# Reading an Interface: A Minibinder for an Anti-Sigma Factor Antagonist from Pseudonocardia

The target is an anti-sigma factor antagonist from Pseudonocardia; the sequence may be one domain of it.

Target sequence: MTGPGVLTLSWSHPEDGDATVGMTGDLDYATADRLLAEVIAEAAVPGTERIVLDCAELVFCDSHGLAVLLMIRRRTAAAGVDLALDNRPARLDRLLAITGTAELLTGAVPQARSQS

Starting binder, a 77-residue minibinder: SSKREAAEYANYANAALIAMKEGVISDENIFKLIKELFDNDQYKHAKKIYKKLSKEQKKTFLKEYPKFKKYIKEAQQ

Predicted structure:
């Protein structure tokens, strides 16, 4: 069984104005507020234009984790900082689809009927 | 694994309630989730979401999923 929620955050700055945080583990009631605090702090760094949440190693996201993602979206928009959620695992995409939050958080419509 | 499945359904229900409060989830997705919860014996979670629906949404949902109507009658006692 899973123990207490664990989330490891790894920041990198691949380009000027870009900040990427790799999320490893669980984004839940025990860990999500720490992600929020670190993203808010990063958005306040002079010169930050874009924050990428790298979801490749994200194992689980509960309802509090979703609430924090929505708050991150709102807070980065208010700061004039772009937000991206990259490398989302299928489990996260299903949560976003079920809740109808995918377009808001990713800017993508999940419908496959595009002309491309 | 059934405990894991129950925890997953509880998470989906709680997340959907957040999305409803934020106004970001469509009726289609709400109804789909209530039906999925009901079909997987998650009756309390299904009822909790149903109770948050508007009167018009409830009418539409019950027309589409009559099985839920019987459950609501039994829970009224």
């Amino acid at each position: 069984m899973t123990g207490p929620g664990v989330l490891t955050l790894s920041w990198s700055h691949p380009e000027d104005g870009d900040a990427t945080v790799g999320m490893t583990g669980d984004l839940d009631y025990a860990t999500a507020d720490r992600l929020l605090a670190e993203v808010i702090a990063e958005a306040a760094v002079p010169g930050t234009e874009r924050i990428v949440l790298d979801c490749a190693e994200l194992v689980f996201c509960d309802s509090h984790g979703l609430a924090v993602l929505l708050m991150i979206r709102r807070r980065t928009a208010a700061a004039g900082v772009d937000l991206a959620l990259d490398n989302r695992p299928a489990r996260l995409d299903r949560l976003l689809a079920i809740t109808g939050t995918a377009e808001l958080l990713t800017g993508a419509v999940p419908q496959a009927r595009s002309q491309s | 694994s059934s405990k894991r499945e129950a925890a997953e359904y509880a998470n989906y229900a709680n997340a959907a309630l957040i999305a409803m409060k934020e106004g970001v989830i469509s009726d289609e997705n709400i109804f789909k989730l209530i039906k999925e919860l009901f079909d997987n014996d998650q009756y309390k979670h299904a009822k909790k979401i149903y109770k948050k629906l508007s009167k018009e949404q409830k009418k539409t949902f019950l027309k589409e999923y009559p099985k839920f109507k019987k459950y609501i009658k039994e829970a009224q006692q």

Structures and outcomes here are all computed, not measured, so every statement about binding is a prediction.

## 1. N11K

After N11K, does the binder hold the target more or less avidly? The best design so far is, for now, the starting design. Its N11 sits in helix 1 and lies against the target's F60 and D62, while its side chain hydrogen-bonds to the backbone of the target's C61 and S63.

Result: Far less avidly, it seems. The prediction drops heavily, and the best design so far stays as it was. The model offers no trustworthy placement for K11, so its new contacts can't be read. A likely reason is that lysine's long, charged chain is a poor substitute for a compact, neutral amide that was both packing and hydrogen-bonding.

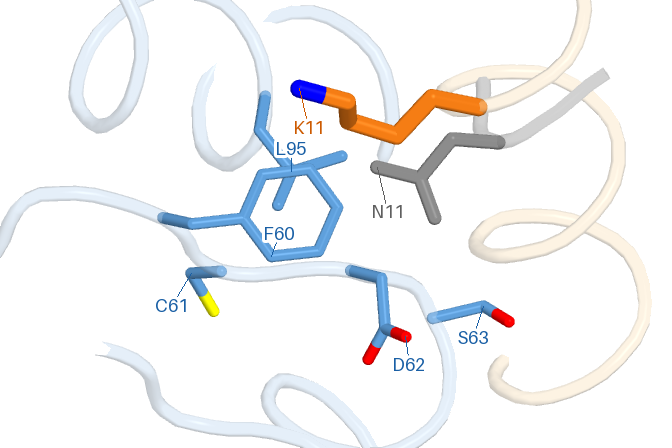
Close-up of N11K, with the old side chain in gray, the new one in orange and the target's residues, including F60, C61, D62 and S63, in blue. Throughout, dashed lines are the polar contacts of just the one model drawn; some don't hold up in repeat predictions, and the text doesn't count them.

## 2. K3P

For the K3P mutant, indicate the direction of any change in binding to the target. K3 is near the start of the binder's helix 1 and makes no lasting contact with the target.

Result: No clear direction; predicted binding is about the same. The replacement isn't carried forward. P3 makes no lasting contact either, which fits the flat outcome. Proline often disturbs the middle of a helix, but this close to the chain's start it probably has little to disrupt.

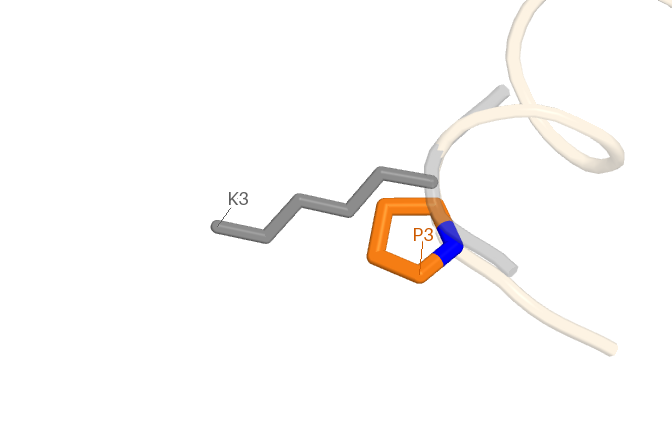
Close-up of K3P, with the old binder laid onto the new pose and no target residue near enough to be drawn.

## 3. E74K

Compare the E74K mutant with the best design so far: which binds the target more tightly? E74 lies in the binder's last helix, helix 5, away from the interface, with no steady partner on the target. The replacement reverses its charge from negative to positive.

Result: The E74K mutant, by prediction. It becomes the best design so far, and K74 is carried forward. Yet K74 touches the target no more than E74 did, so the contacts don't explain the gain.

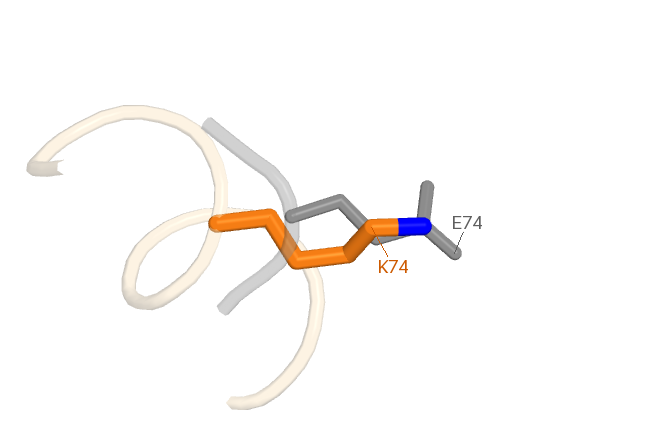
Close-up of E74K, with no target residue near enough to be drawn.

## 4. N29H

Were the binder to carry N29H, how would it fare against the target relative to the best design so far? N29 opens the binder's helix 2 and only grazes the target's I98 and G100.

Result: Likely on par. Predicted binding is about the same, so N29 stays for now. H29 does rest more firmly on the target's G100, perhaps because its ring is larger than asparagine's side chain. That extra contact doesn't register as a gain on its own.

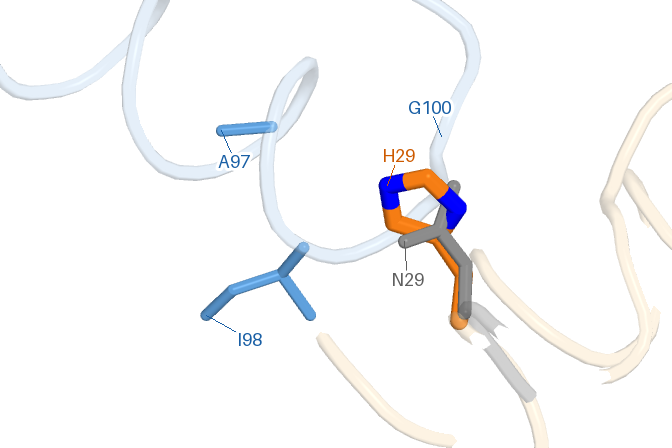
Close-up of N29H, beside the target's A97, I98 and G100.

## 5. E8D, N29D and L33A

Hey, E8D, N29D and L33A all at once: good idea or bad idea for binding? In the binder's helix 1, E8 forms a salt bridge with the target's R91. In helix 2, N29 skims I98 and G100, and L33 packs against I98.

Result: Bad idea; predicted binding falls a long way, and none of the three is kept. D8 still pairs with R91, and D29 settles on G100. A33 has only a slight touch on I98, and elsewhere the binder's E22 loses its salt bridge with the target's R74. Alanine is much smaller than leucine, so lost greasy contact may contribute, but with three replacements made together the blame can't be assigned.

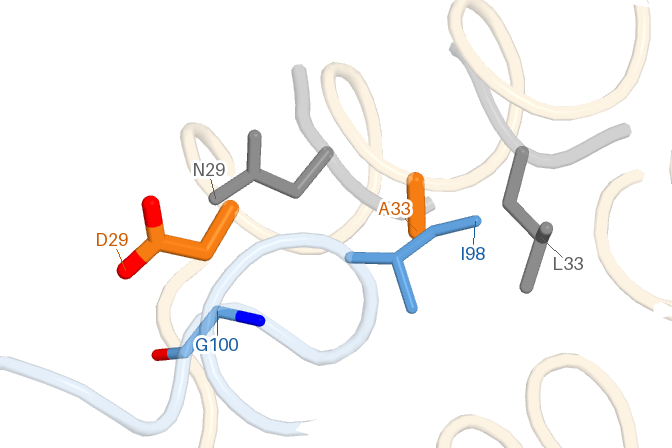
Close-up of N29D and L33A from the triple mutant, beside the target's I98 and G100.

## 6. Y12F, E22D and N29Q

Can you tell me, please, whether binding to the target gets worse or better with the Y12F, E22D, N29Q mutant? Y12, in helix 1, lays its ring against the target's R94, L95 and I98. E22, toward the end of that helix, packs on L70 and forms a salt bridge with R74. N29 makes only light contact with I98 and G100.

Result: Much worse, most likely. The best design so far is unchanged. None of the three new side chains has a dependable modelled position, so there are no new contacts to interpret. Phenylalanine keeps tyrosine's ring but loses its polar hydroxyl, and aspartate is shorter than glutamate. Either change could matter, but this mutant can't separate them.

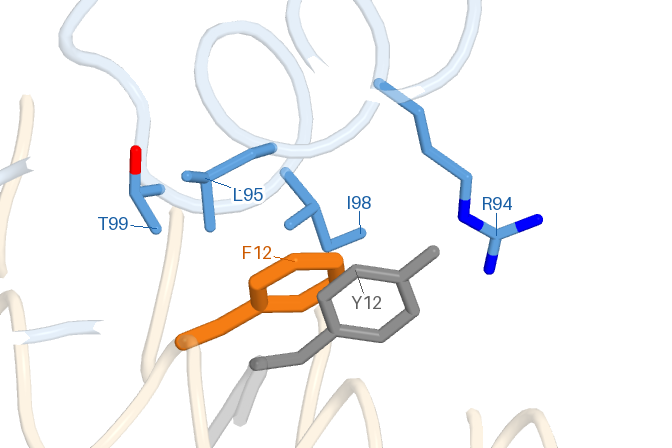
Close-up of Y12F from the triple mutant, beside the target's R94, L95, I98 and T99.

## 7. Y12E

After Y12E, does the binder hold the target more or less avidly? This replacement acts alone on the same helix 1 tyrosine, whose ring covers R94, L95 and I98 on the target.

Result: Far less avidly, it seems, and Y12 stays. E12 does gain a salt bridge with R94 and still packs on R94 and I98, but it no longer reaches L95. The binder's A15 picks up contact with L95, while E8 loses its salt bridge with R91. A plausible reading is that one new charge pair doesn't repay the loss of a broad aromatic ring beside greasy neighbors.

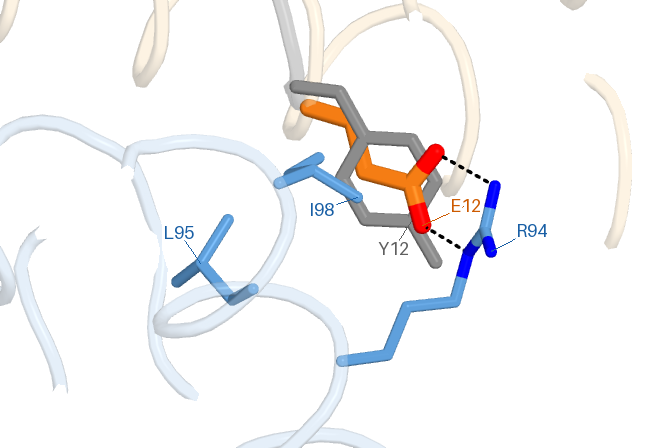
Close-up of Y12E, beside the target's R94, L95 and I98.

## 8. K35E

For the K35E mutant, indicate the direction of any change in binding to the target. K35 is in the binder's helix 2, next to the interface residue E36, but has no steady target contact of its own.

Result: Downward; binding is predicted to weaken, and K35 is retained. E35 finds no steady contact either. The replacement swaps a positive charge for a negative one, but nothing in the contacts shows why that should hurt.

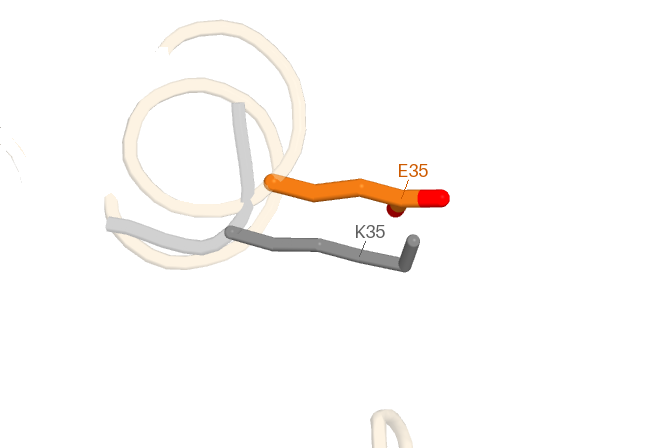
Close-up of K35E, with no target residue near enough to be drawn.

## 9. E36D

Compare the E36D mutant with the best design so far: which binds the target more tightly? E36, in helix 2, forms a salt bridge with the target's R94. Aspartate carries the same charge on a shorter side chain.

Result: The best design so far does, according to the prediction, so E36 remains. D36 makes no steady contact with the target, and the salt bridge is gone. The probable reason is reach: the charge is right, but the shorter chain no longer brings it to R94.

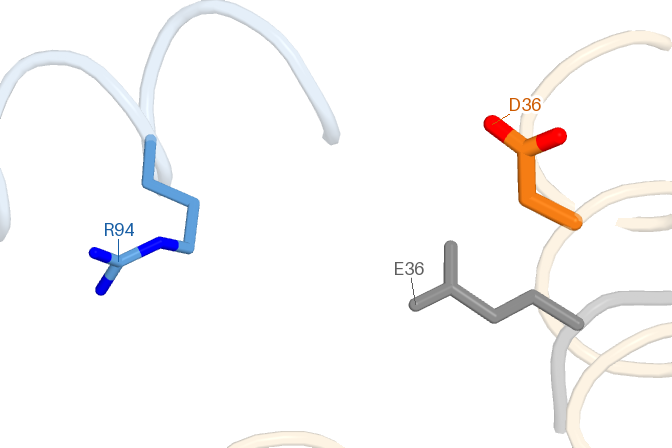
Close-up of E36D, beside the target's R94.

## 10. I25V

Were the binder to carry I25V, how would it fare against the target relative to the best design so far? I25 sits in the loop between the binder's helices 1 and 2 and packs against the target's T99.

Result: Likely worse, and the isoleucine is kept. V25 rests on G100 instead of T99. Valine is just as greasy but slightly smaller, so it may fill this spot less well.

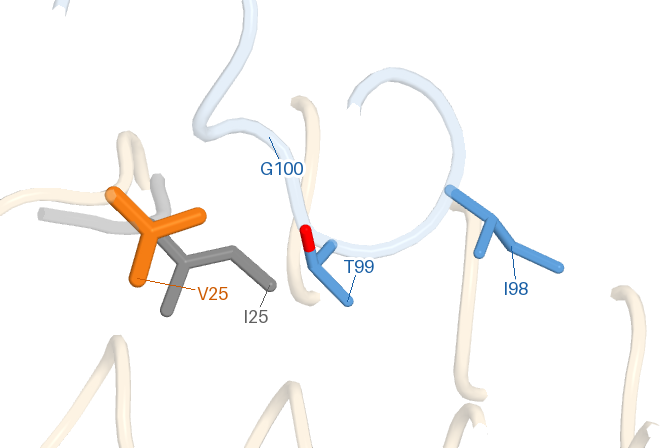
Close-up of I25V, beside the target's I98, T99 and G100.

## 11. N11A

Hey, N11A: good idea or bad idea for binding? The position from the first trial returns, still with N11 packed on F60 and D62 and hydrogen-bonded through its side chain to the backbone of C61 and S63. Alanine is small and has no polar side-chain group.

Result: Bad idea; the predicted drop is large, and N11 stays. The model can't place A11 with any assurance. Alanine cannot make the side-chain hydrogen bonds that asparagine made, which probably accounts for at least part of the loss.

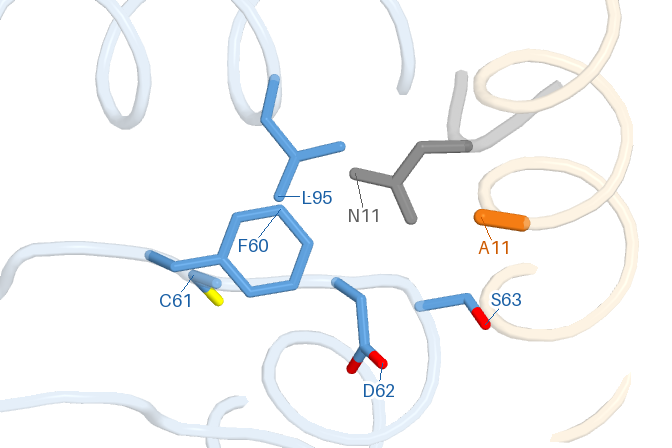
Close-up of N11A, beside the target's F60, C61, D62, S63 and L95.

## 12. N29H, N40H and H45S

Can you tell me, please, whether binding to the target gets worse or better with the N29H, N40H, H45S mutant? N29 grazes I98 and G100 from the start of helix 2. N40, later in helix 2, and H45, in helix 3, have no steady contact with the target.

Result: Better, most likely. This mutant becomes the best design so far, and all three replacements are carried forward. H29 packs on G100, as it did when tried alone, while H40 and S45 still touch nothing steadily. Since N29H by itself came out level, the gain may come from the other two or from the combination; the contacts don't settle it.

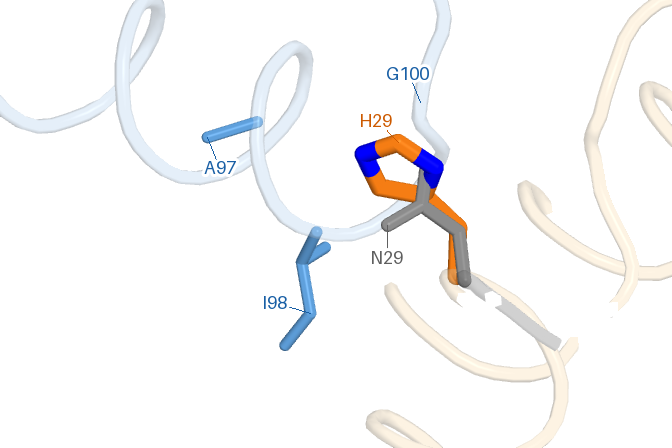
Close-up of N29H from the triple mutant, beside the target's A97, I98 and G100.

## 13. I18V

After I18V, does the binder hold the target more or less avidly? I18 is in helix 1, packed against the target's S63 and A67. Valine is also greasy, but a little smaller.

Result: More avidly, it seems. The mutant becomes the best design so far, and V18 is carried forward. V18 packs on the same two residues, S63 and A67, so the list of contacts doesn't account for the gain. Perhaps the smaller side chain simply fits more comfortably against these small neighbors.

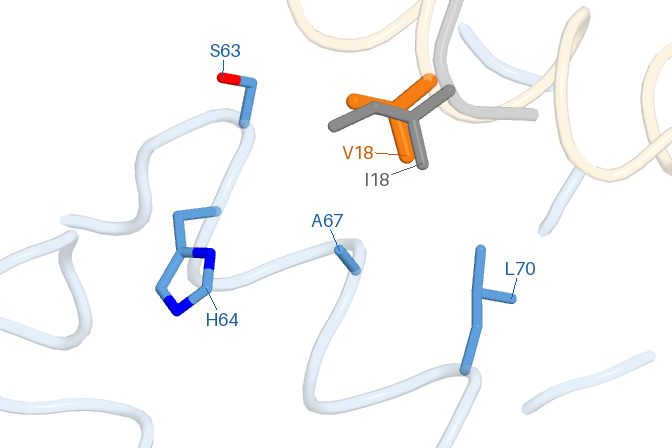
Close-up of I18V, beside the target's S63, H64, A67 and L70.

## 14. A15G, I25V and E36D

For the A15G, I25V, E36D mutant, indicate the direction of any change in binding to the target. A15, in helix 1, packs on S63. I25, in the loop, packs on T99, and E36, in helix 2, pairs with R94.

Result: Downward; predicted binding weakens, and all three original residues stay. G15 makes only faint contact with S63, L66 and T99, V25 brushes T99 and G100, and D36 again loses the salt bridge. I25V and E36D each looked unfavorable alone, so they may well explain the decline. What A15G adds remains unknown.

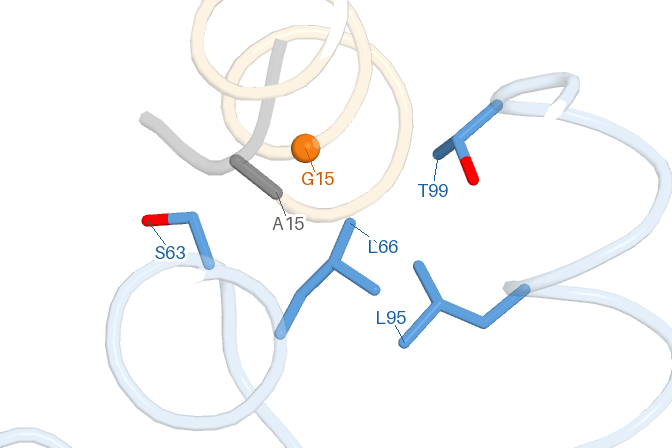
Close-up of A15G from the triple mutant, beside the target's S63, L66, L95 and T99.

## 15. V24I

Compare the V24I mutant with the best design so far: which binds the target more tightly? V24 is in the loop after helix 1, packed on the target's L70 and L104. Isoleucine is greasy too, and slightly larger.

Result: The best design so far does, by prediction, and V24 is kept. I24 holds on to L70 and L104 and even adds T101, but the binder's E22 no longer packs on L70. The extra bulk may crowd that neighbor, offsetting the added contact.

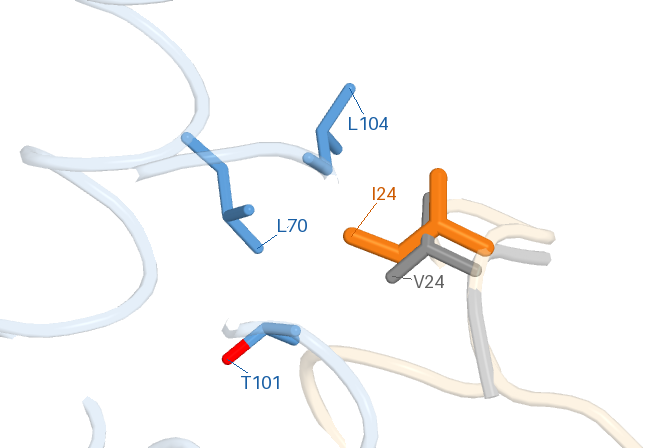
Close-up of V24I, beside the target's L70, T101 and L104.

## 16. N11W

Were the binder to carry N11W, how would it fare against the target relative to the best design so far? N11 still packs on F60 and D62, with its side chain hydrogen-bonded to the backbone of C61 and S63. Tryptophan brings a large aromatic ring system.

Result: Likely far worse, and N11 stays. W11 has no reliable modelled placement. Its bulk probably doesn't fit where a small amide sat, and an aromatic surface near F60 evidently isn't enough to rescue the prediction.

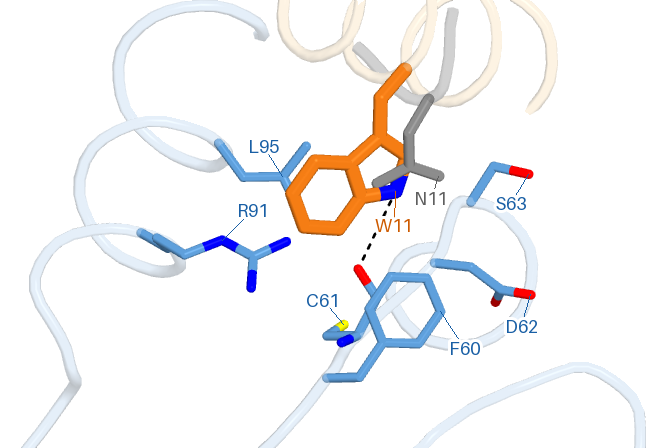
Close-up of N11W, beside the target's F60, C61, D62, S63, R91 and L95.

## 17. A15L

Hey, A15L: good idea or bad idea for binding? A15 faces the target from helix 1, its small side chain packed on S63. Leucine is greasier and considerably larger.

Result: Bad idea; predicted binding falls sharply, and A15 stays. The model doesn't settle on a credible position for L15. Size is the likely problem, with too little room for leucine where alanine fits against S63.

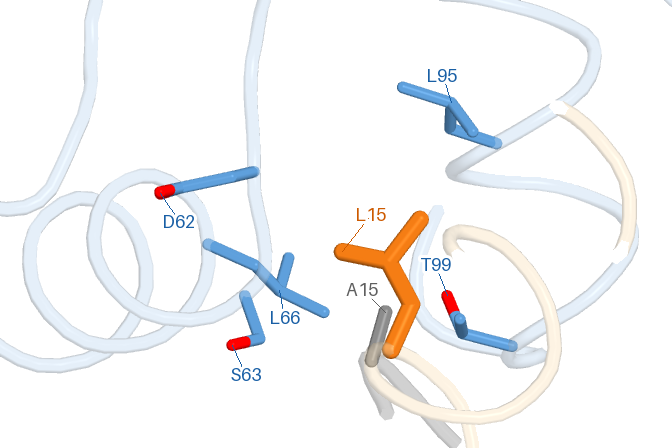
Close-up of A15L, beside the target's D62, S63, L66, L95 and T99.

## The final design

The overall best is the I18V mutant from trial 13, which also carries E74K, N29H, N40H and H45S. It is predicted to bind far better than the starting design.

Final binder: SSKREAAEYANYANAALVAMKEGVISDEHIFKLIKELFDHDQYKSAKKIYKKLSKEQKKTFLKEYPKFKKYIKKAQQ

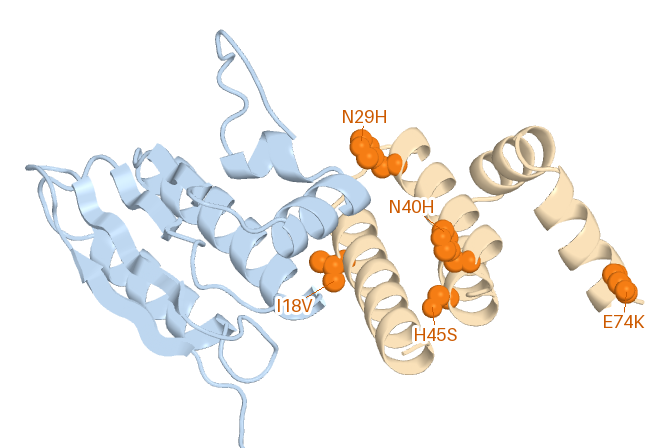
The whole final complex, with the target in pale blue, the binder in pale orange and the side chains that differ from the start as orange spheres.

## What this target wants from a binder

The predictions favor a binder whose helix 1 does most of the work. Position 11 is the most exacting: asparagine suits F60, D62 and the backbone of C61 and S63, whereas lysine, alanine and tryptophan all fare far worse. Position 12 favors tyrosine over glutamate beside R94, L95 and I98; phenylalanine was tried only in company, so its own effect is unknown. Position 15 wants something small, with alanine far ahead of leucine and glycine never tested alone.

Around the greasy patches, fine differences in size matter. The predictions favor valine over isoleucine at 18, against S63 and A67, and at 24, against L70 and L104, but isoleucine over valine at 25, near T99. Leucine at 33 packs on I98, though its swap to alanine was never isolated.

The target's arginines call for negative charge at the right reach. Glutamate at 36 pairs with R94, and aspartate there loses the contact. Glutamate at 8 pairs with R91; aspartate kept that pairing, but in a mutant that fared far worse for reasons that can't be separated.

Away from the contacts, lysine is favored over glutamate at 74 and 35, without a visible cause. Histidine at 29 is level with asparagine alone and part of a better combination. What to avoid, then, is bulk at 11 or 15, a charge in place of the ring at 12, a shortened acid at 36, and the assumption that more contact always means better predicted binding.